A binder that settles on a charged protein surface has to displace water, and it recovers that cost only if its polar groups find partners and its nonpolar groups fit closely. Arsenate reductase from Bergeyella zoohelcum, a small protein rich in both acidic and basic residues, posed this problem for a nanobody. All the structures and binding effects described here were computed, and none was measured.

Target sequence: MLRIYHNNRCSKSRAAKEALTLCNMPFETVEYLNTPLTAEQIKTLFRKMNGVTVRDLCREKLSETATDEEIFQFLAENPKALQRPIVEYGDKAIIGRPTELVEDFLKQISNE

Starting nanobody: QVQLQESGGGLEQAGDSLRLSCAASGLTSSTFIIGWFRQAPGKEREFVAYIIWSRGYTYYTNSVKGRFTISRDNAKNTVYLQMNSLKPEDTAVYYCARVRLFREPESPDEYDYWGQGTQVTVSS

A model of the two together, with the target as the first chain:
Amino acid sequence: MLRIYHNNRCSKSRAAKEALTLCNMPFETVEYLNTPLTAEQIKTLFRKMNGVTVRDLCREKLSETATDEEIFQFLAENPKALQRPIVEYGDKAIIGRPTELVEDFLKQISNE
Amino acid sequence: QVQLQESGGGLEQAGDSLRLSCAASGLTSSTFIIGWFRQAPGKEREFVAYIIWSRGYTYYTNSVKGRFTISRDNAKNTVYLQMNSLKPEDTAVYYCARVRLFREPESPDEYDYWGQGTQVTVSS
């Protein structure tokens, strides 16, 4: 179950989608600007990530006092602020920046 | 608090080699990138190379690719820039810097901690 959370206007997101296409694994594309994620969906993605803070999910500057819960809600209400691309496979997910992380992720899941 | 200290700069002749070191302290996670930048007199600070600390992936600006190698020593919390085949155009103050993963590592404006710089001078 390979999935990319994609913004076609973002060069890193396009590069990640190209990498997924080249690996010949079937994958779903989620256009999160058209169908925004809920705060709970964003939390679920976050729980699948390693070495990532909640603030890393947001591409905009946040108040220093913003709590994790406030950030999840902000991202649900402001989908353009969600960091992209996100690549998800089963119980694992990554932020695909820089693009080399996507290639490494695809290599890891293909070796399982 | 993150602190970065460059060392190893000096005067070299064209064609020579030099290794710069960036000693880091106060690193509390592995989700960061260390970048090398350089600034020649009268010019803006420009990207040279970066390394993703946790993965060891590297990236280089075109003008140094094949001549410079960035590497890390996890035990010493140190990043190195091996500079081979030096050219007069490489003359600059070299800075190491840190940025959180998932930002734009080629952009100096994204970096949150900087070293004080080390001078590299290459004569023809």

Residues were numbered sequentially along each chain, not by an antibody scheme. Every replacement was made in the binder, and each trial was compared with the working design, the best found up to that point. The starting nanobody served first, although it had no reliable modelled position on the target.

Trial 1 combined Y57F and Y59N in CDR2 with F102L and E104Q in CDR3, and was predicted to bind worse. The replacements removed a hydroxyl, two aromatic rings and a negative charge. Neither version docked convincingly, so contacts could not explain the difference, and the starting design was kept.

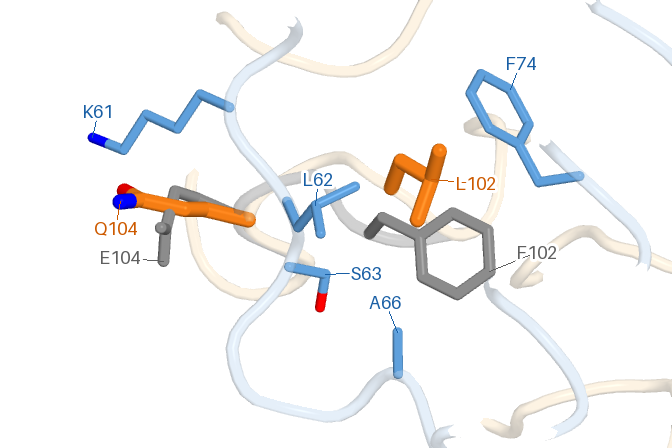
F102L and E104Q near target K61, L62, S63 and F74, with the old binder laid onto the new pose; old side chains are gray, new ones orange and target residues blue. The close-ups each come from a single predicted structure, whose polar contacts are dashed; the text follows the consensus of the predictions, so the two can differ.

In trial 2, the CDR3 pair F102L and R103K was predicted to be harmful. Leucine kept the hydrophobic character of phenylalanine and lysine kept the charge of arginine, but each gave up a broad, flat group. With the pose still uncertain, the cause could not be traced, and the pair was dropped.

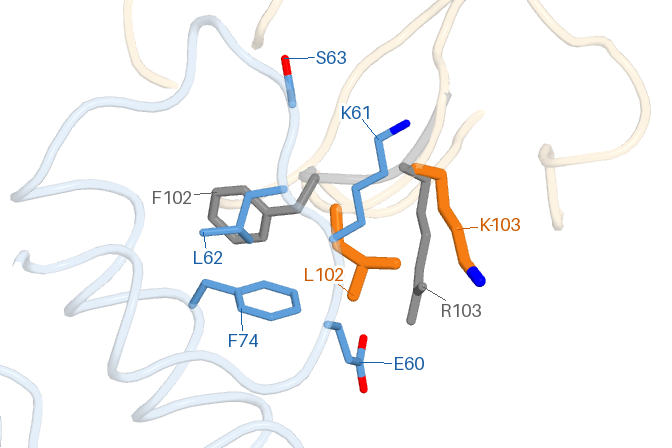
F102L and R103K near target E60, K61, L62 and F74, with the old binder laid onto the new pose.

Trial 3 spread T31Y, I52W, Y57K and E104Q across all three loops, and the variant was predicted to bind worse. Larger aromatic side chains and a more positive net charge produced no dependable interface to interpret. The starting design remained in place.

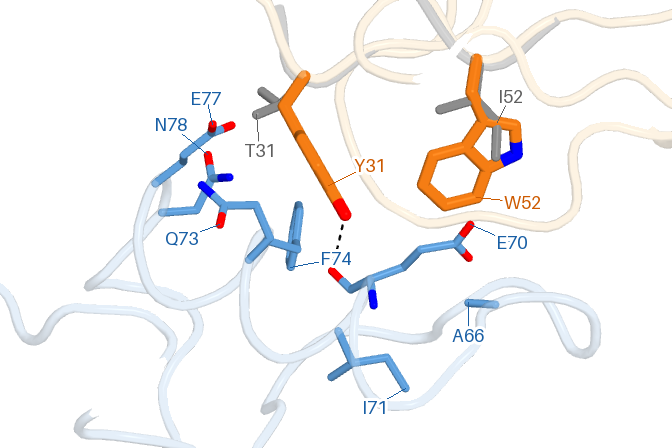
T31Y and I52W near target E70, Q73, F74 and E77, with the old binder laid onto the new pose.

Trial 4 paired R55M in CDR2 with E104D in CDR3, and predicted binding became far better. A defined pose appeared, in which binder M55 lay against the target's helical residues L101 and D104. Methionine is flexible and uncharged, so it plausibly fitted beside a leucine without the cost of stripping water from an arginine. The binder's new D104, one methylene shorter than glutamate, only grazed target K12 and R97. Neither replacement was tested alone, and both were carried into the new working design.

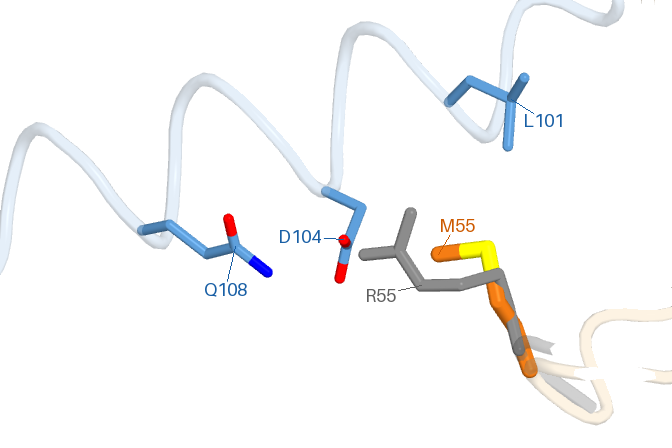
R55M beside target L101, D104 and Q108.

For trial 5, I52R and Y57D in CDR2 were joined by R100H and L101V in CDR3, a set predicted to be very harmful. In the working design, binder I52 rested on target P98, and binder Y57 lay against target E100 and D104, hydrogen bonding to the latter. Binder R100 formed a salt bridge with target D56, and binder L101 met the target's own L101. The variant had no reliable pose and was discarded. An aspartate facing two carboxylates could have been repelled, and a mostly neutral histidine would poorly replace arginine, but the blame could not be divided.

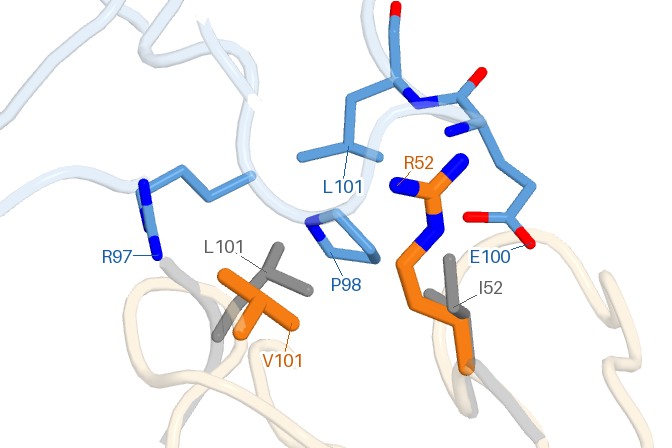
I52R and L101V near target R97, P98, E100 and L101, with the variant laid onto the earlier design's pose.

Y50E in CDR2 and F102H in CDR3 made up trial 6, which was predicted to bind far worse. Binder Y50 had covered target P98 and hydrogen bonded to target E100, so a glutamate there would have brought like charges together. Binder F102 had nestled among target V52, D56, I95 and L101, while its backbone hydrogen bonded to target Q83 and to the backbone of target R97. The smaller, more polar histidine probably suited this largely hydrophobic hollow less well. The pose became uncertain, and neither replacement was kept.

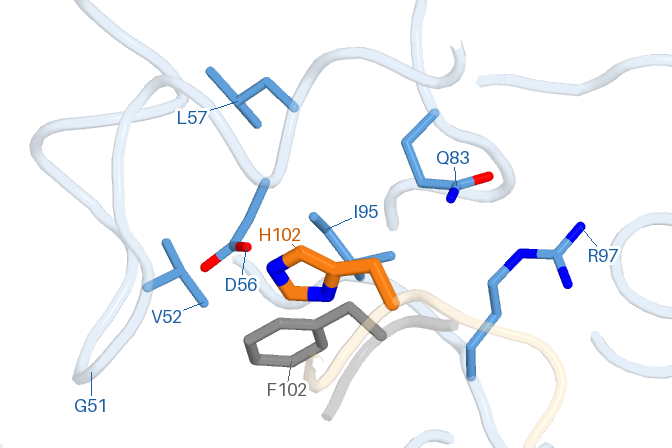
F102H among target V52, D56, Q83, I95 and R97.

Trial 7 introduced T31R in CDR1, Y59S in CDR2, and P105A and S107N in CDR3; together they were predicted to be helpful. Where threonine had only brushed target G51, the longer arginine lay against it and hydrogen bonded to its backbone. Binder position 59 stayed in marginal contact with target E100, A105 lost the contact that proline had made with target P98, and position 107 had no lasting contact in either form. Elsewhere, binder D104 gained a salt bridge with target K12, perhaps because removing the neighbouring proline let the loop adjust. No single replacement could be credited, and all four entered the working design.

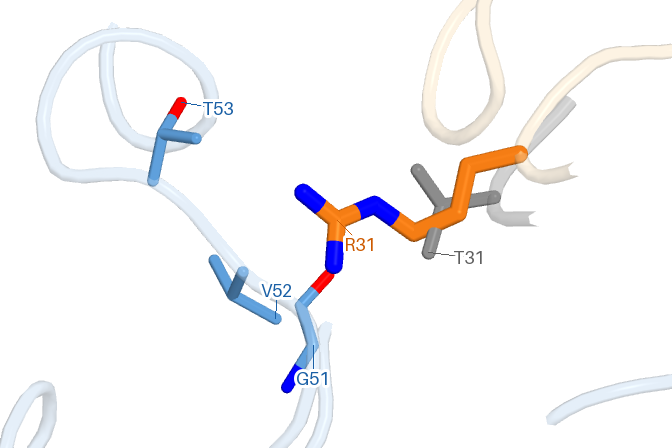
T31R beside target G51, V52 and T53.

Trial 8 tested R31P, Y57H, R103G and D104Y, and the prediction was for much worse binding. Each altered a binder residue with a polar contact: R31 to the backbone of target G51, Y57 to target D104, R103 to the backbone of target C58, and the binder's D104 to target K12. Proline and glycine can also change the shape and flexibility of a loop. No trustworthy pose remained to separate these effects, and the set was rejected.

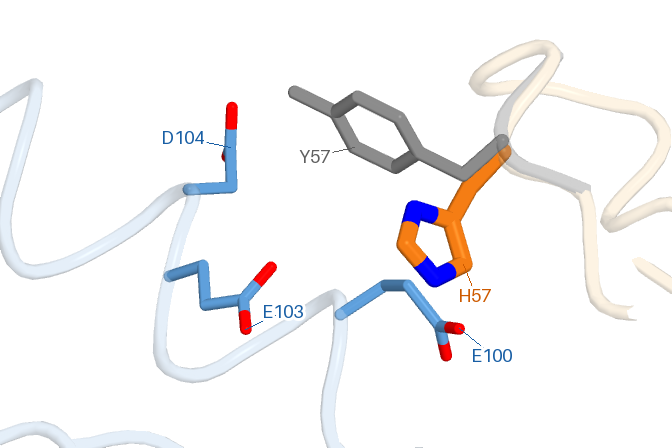
Y57H near target E100, E103 and D104, with the variant laid onto the earlier design's pose.

The replacements of trial 9, M55I and D104N, were predicted to do great harm. Isoleucine is as nonpolar as methionine, but it branches near the backbone and may have been unable to lie against target L101 and D104 in the same way. Asparagine kept the size of the binder's aspartate while removing the charge that paired with target K12. Either could have accounted for the loss of a defined pose, and the working design stood.

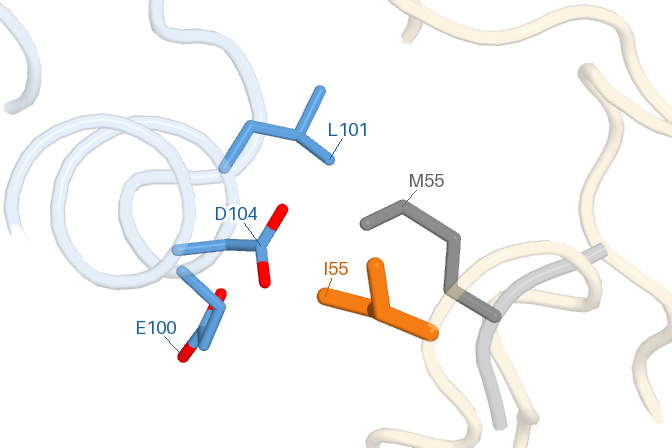
M55I beside target E100, L101 and D104.

With M55P, Y57S, R100F and F102L, trial 10 was predicted to bind far worse. Proline and serine offered less reach toward the target helix bearing E100, L101 and D104. Phenylalanine at binder position 100 could not form the salt bridge with target D56, and leucine at 102 had less surface for the hollow beside it. The variant could not be placed with confidence and was set aside.

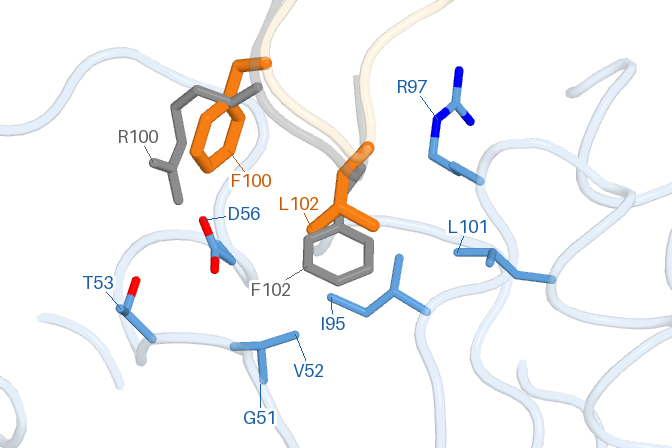
F102L and R100F near target V52, D56, I95, R97 and L101.

Trial 11 made two replacements in CDR1, R31D and I33L, and the result was predicted to bind better. Aspartate gave up the arginine's hydrogen bond and barely reached target G51, while leucine rested on target P98 as isoleucine had. The contacts did not explain the gain, though a subtly better fit against the proline was possible. The hydrogen bond from position 31 appeared dispensable, and both replacements joined the working design.

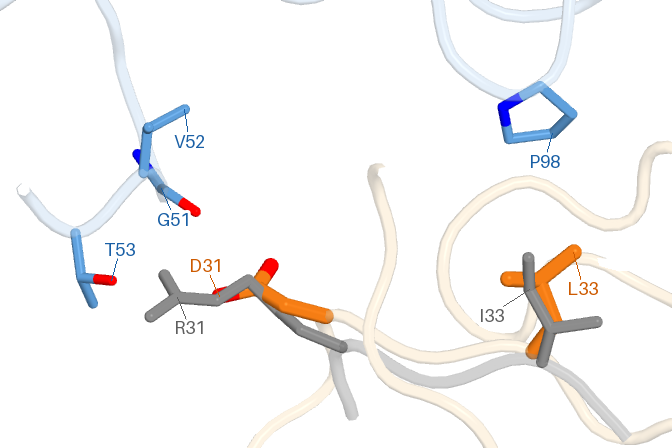
R31D and I33L near target G51, V52, T53 and P98.

In trial 12, Y57M and L101F were predicted to be strongly harmful. Methionine lacked both the ring that lay against target E100 and D104 and the hydroxyl that bonded to the latter. Binder L101 by then only skimmed target D56, R97 and P98, and a bulkier ring there might have crowded the interface. No dependable pose was found, and the pair was not retained.

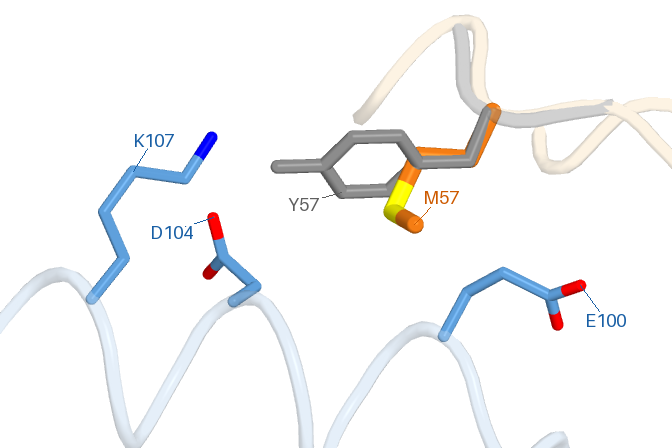
Y57M near target E100, D104 and K107, with the variant laid onto the earlier design's pose.

Much worse binding was predicted for T58R with R100Y, the pair in trial 13. This variant still had a defined pose. Binder position 58, in CDR2, was barely in touch with target E100 before or after, whereas Y100 lost the salt bridge to target D56 and found no stable contact in its place. The missing charge pair was the likelier cause, although it was not isolated. The working design was unchanged.

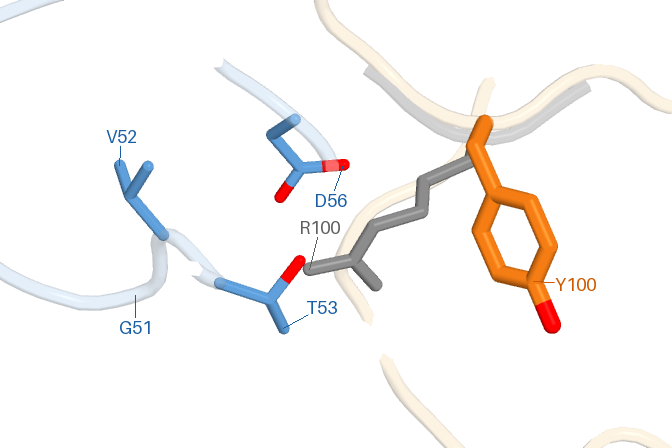
R100Y near target G51, V52, T53 and D56.

Trial 14 combined D31R with M55G and was predicted to bind far worse. Binder R31 recovered its packing and hydrogen bond at target G51, and binder I52 gained a contact with target L101. Glycine, however, has no side chain, and the packing of position 55 against target L101 and D104 disappeared. Since R31 had been present in an earlier working design, the loss of methionine seemed the more probable explanation. Both replacements were discarded.

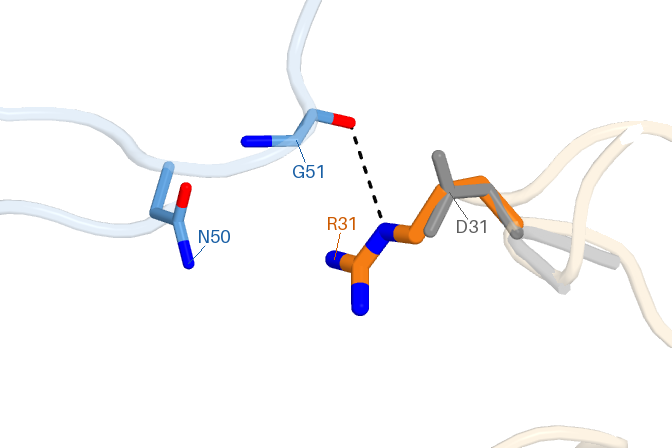
D31R beside target N50 and G51.

D31V and R103Y, in trial 15, were predicted to be highly harmful. Binder D31 had hardly touched target G51, and binder R103 now lay only loosely near target R55, D56, C58, Q83 and R97. Such light contacts did not explain why the pose became unreliable, though the arginine may have mattered for its charge or for the shape of CDR3. The variant was rejected.

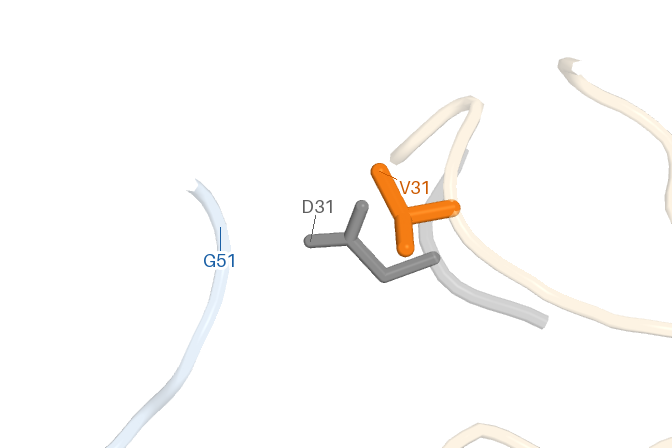
D31V near target G51, with the variant laid onto the earlier design's pose.

Trial 16 placed leucine at two aromatic positions, Y57L and F102L, and predicted binding was far worse. Binder L57 could not hydrogen bond to target D104, and binder L102 presumably filled less of the space among target V52, D56, I95 and L101. The pose was again uncertain, suggesting that hydrophobicity alone was insufficient at one or both positions. The working design was retained.

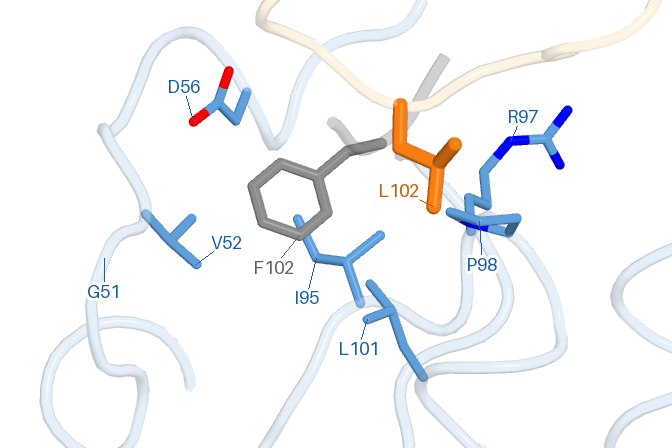
F102L near target V52, D56, I95, R97 and L101, with the variant laid onto the earlier design's pose.

The best design overall was the one from trial 11, which differed from the start by T31D, I33L, R55M, Y59S, E104D, P105A and S107N. It was predicted to bind far better than the starting nanobody, with moderate confidence in the modelled interface.

Final nanobody: QVQLQESGGGLEQAGDSLRLSCAASGLTSSDFLIGWFRQAPGKEREFVAYIIWSMGYTSYTNSVKGRFTISRDNAKNTVYLQMNSLKPEDTAVYYCARVRLFRDAENPDEYDYWGQGTQVTVSS

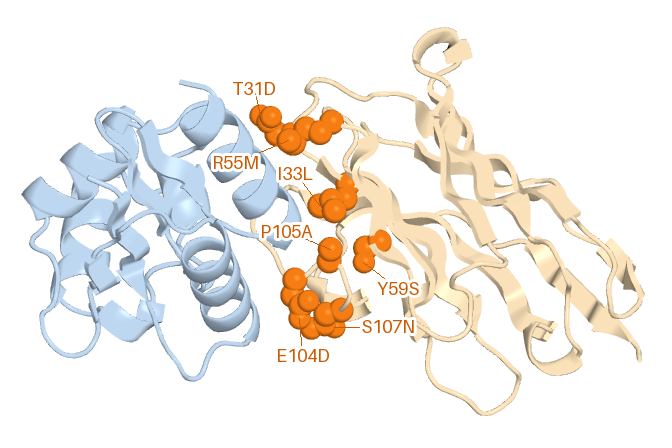
The whole final complex, with the target pale blue, the binder pale orange and side chains that differ from the start shown as orange spheres.

The predictions favored a binder that combined close nonpolar packing with well-placed polar partners. In CDR3, this meant a phenylalanine at 102 among target V52, D56, I95 and L101, with its backbone bonded to target Q83 and R97, and an arginine at 100 paired with target D56. An acidic residue faced target K12, a role held by binder D104 in an earlier design and by binder E106 in the final one. Binder L33, Y50 and I52 covered target P98, the flexible M55 lay against target L101 and D104, and the hydroxyls of Y50 and Y57 bonded to target E100 and D104, respectively.

The predictions disfavored acidic residues at binder positions 50 and 57, smaller side chains at 57 and 102, glycine, proline or isoleucine at 55, and the loss of arginine at 100 or 103 or of the negative charge at 104. Because replacements were always tested in groups, these preferences remained inferences. The helpful sets left Y50, I52, Y57, R100 and F102 intact, while the peripheral positions 31, 59, 105 and 107 allowed more freedom.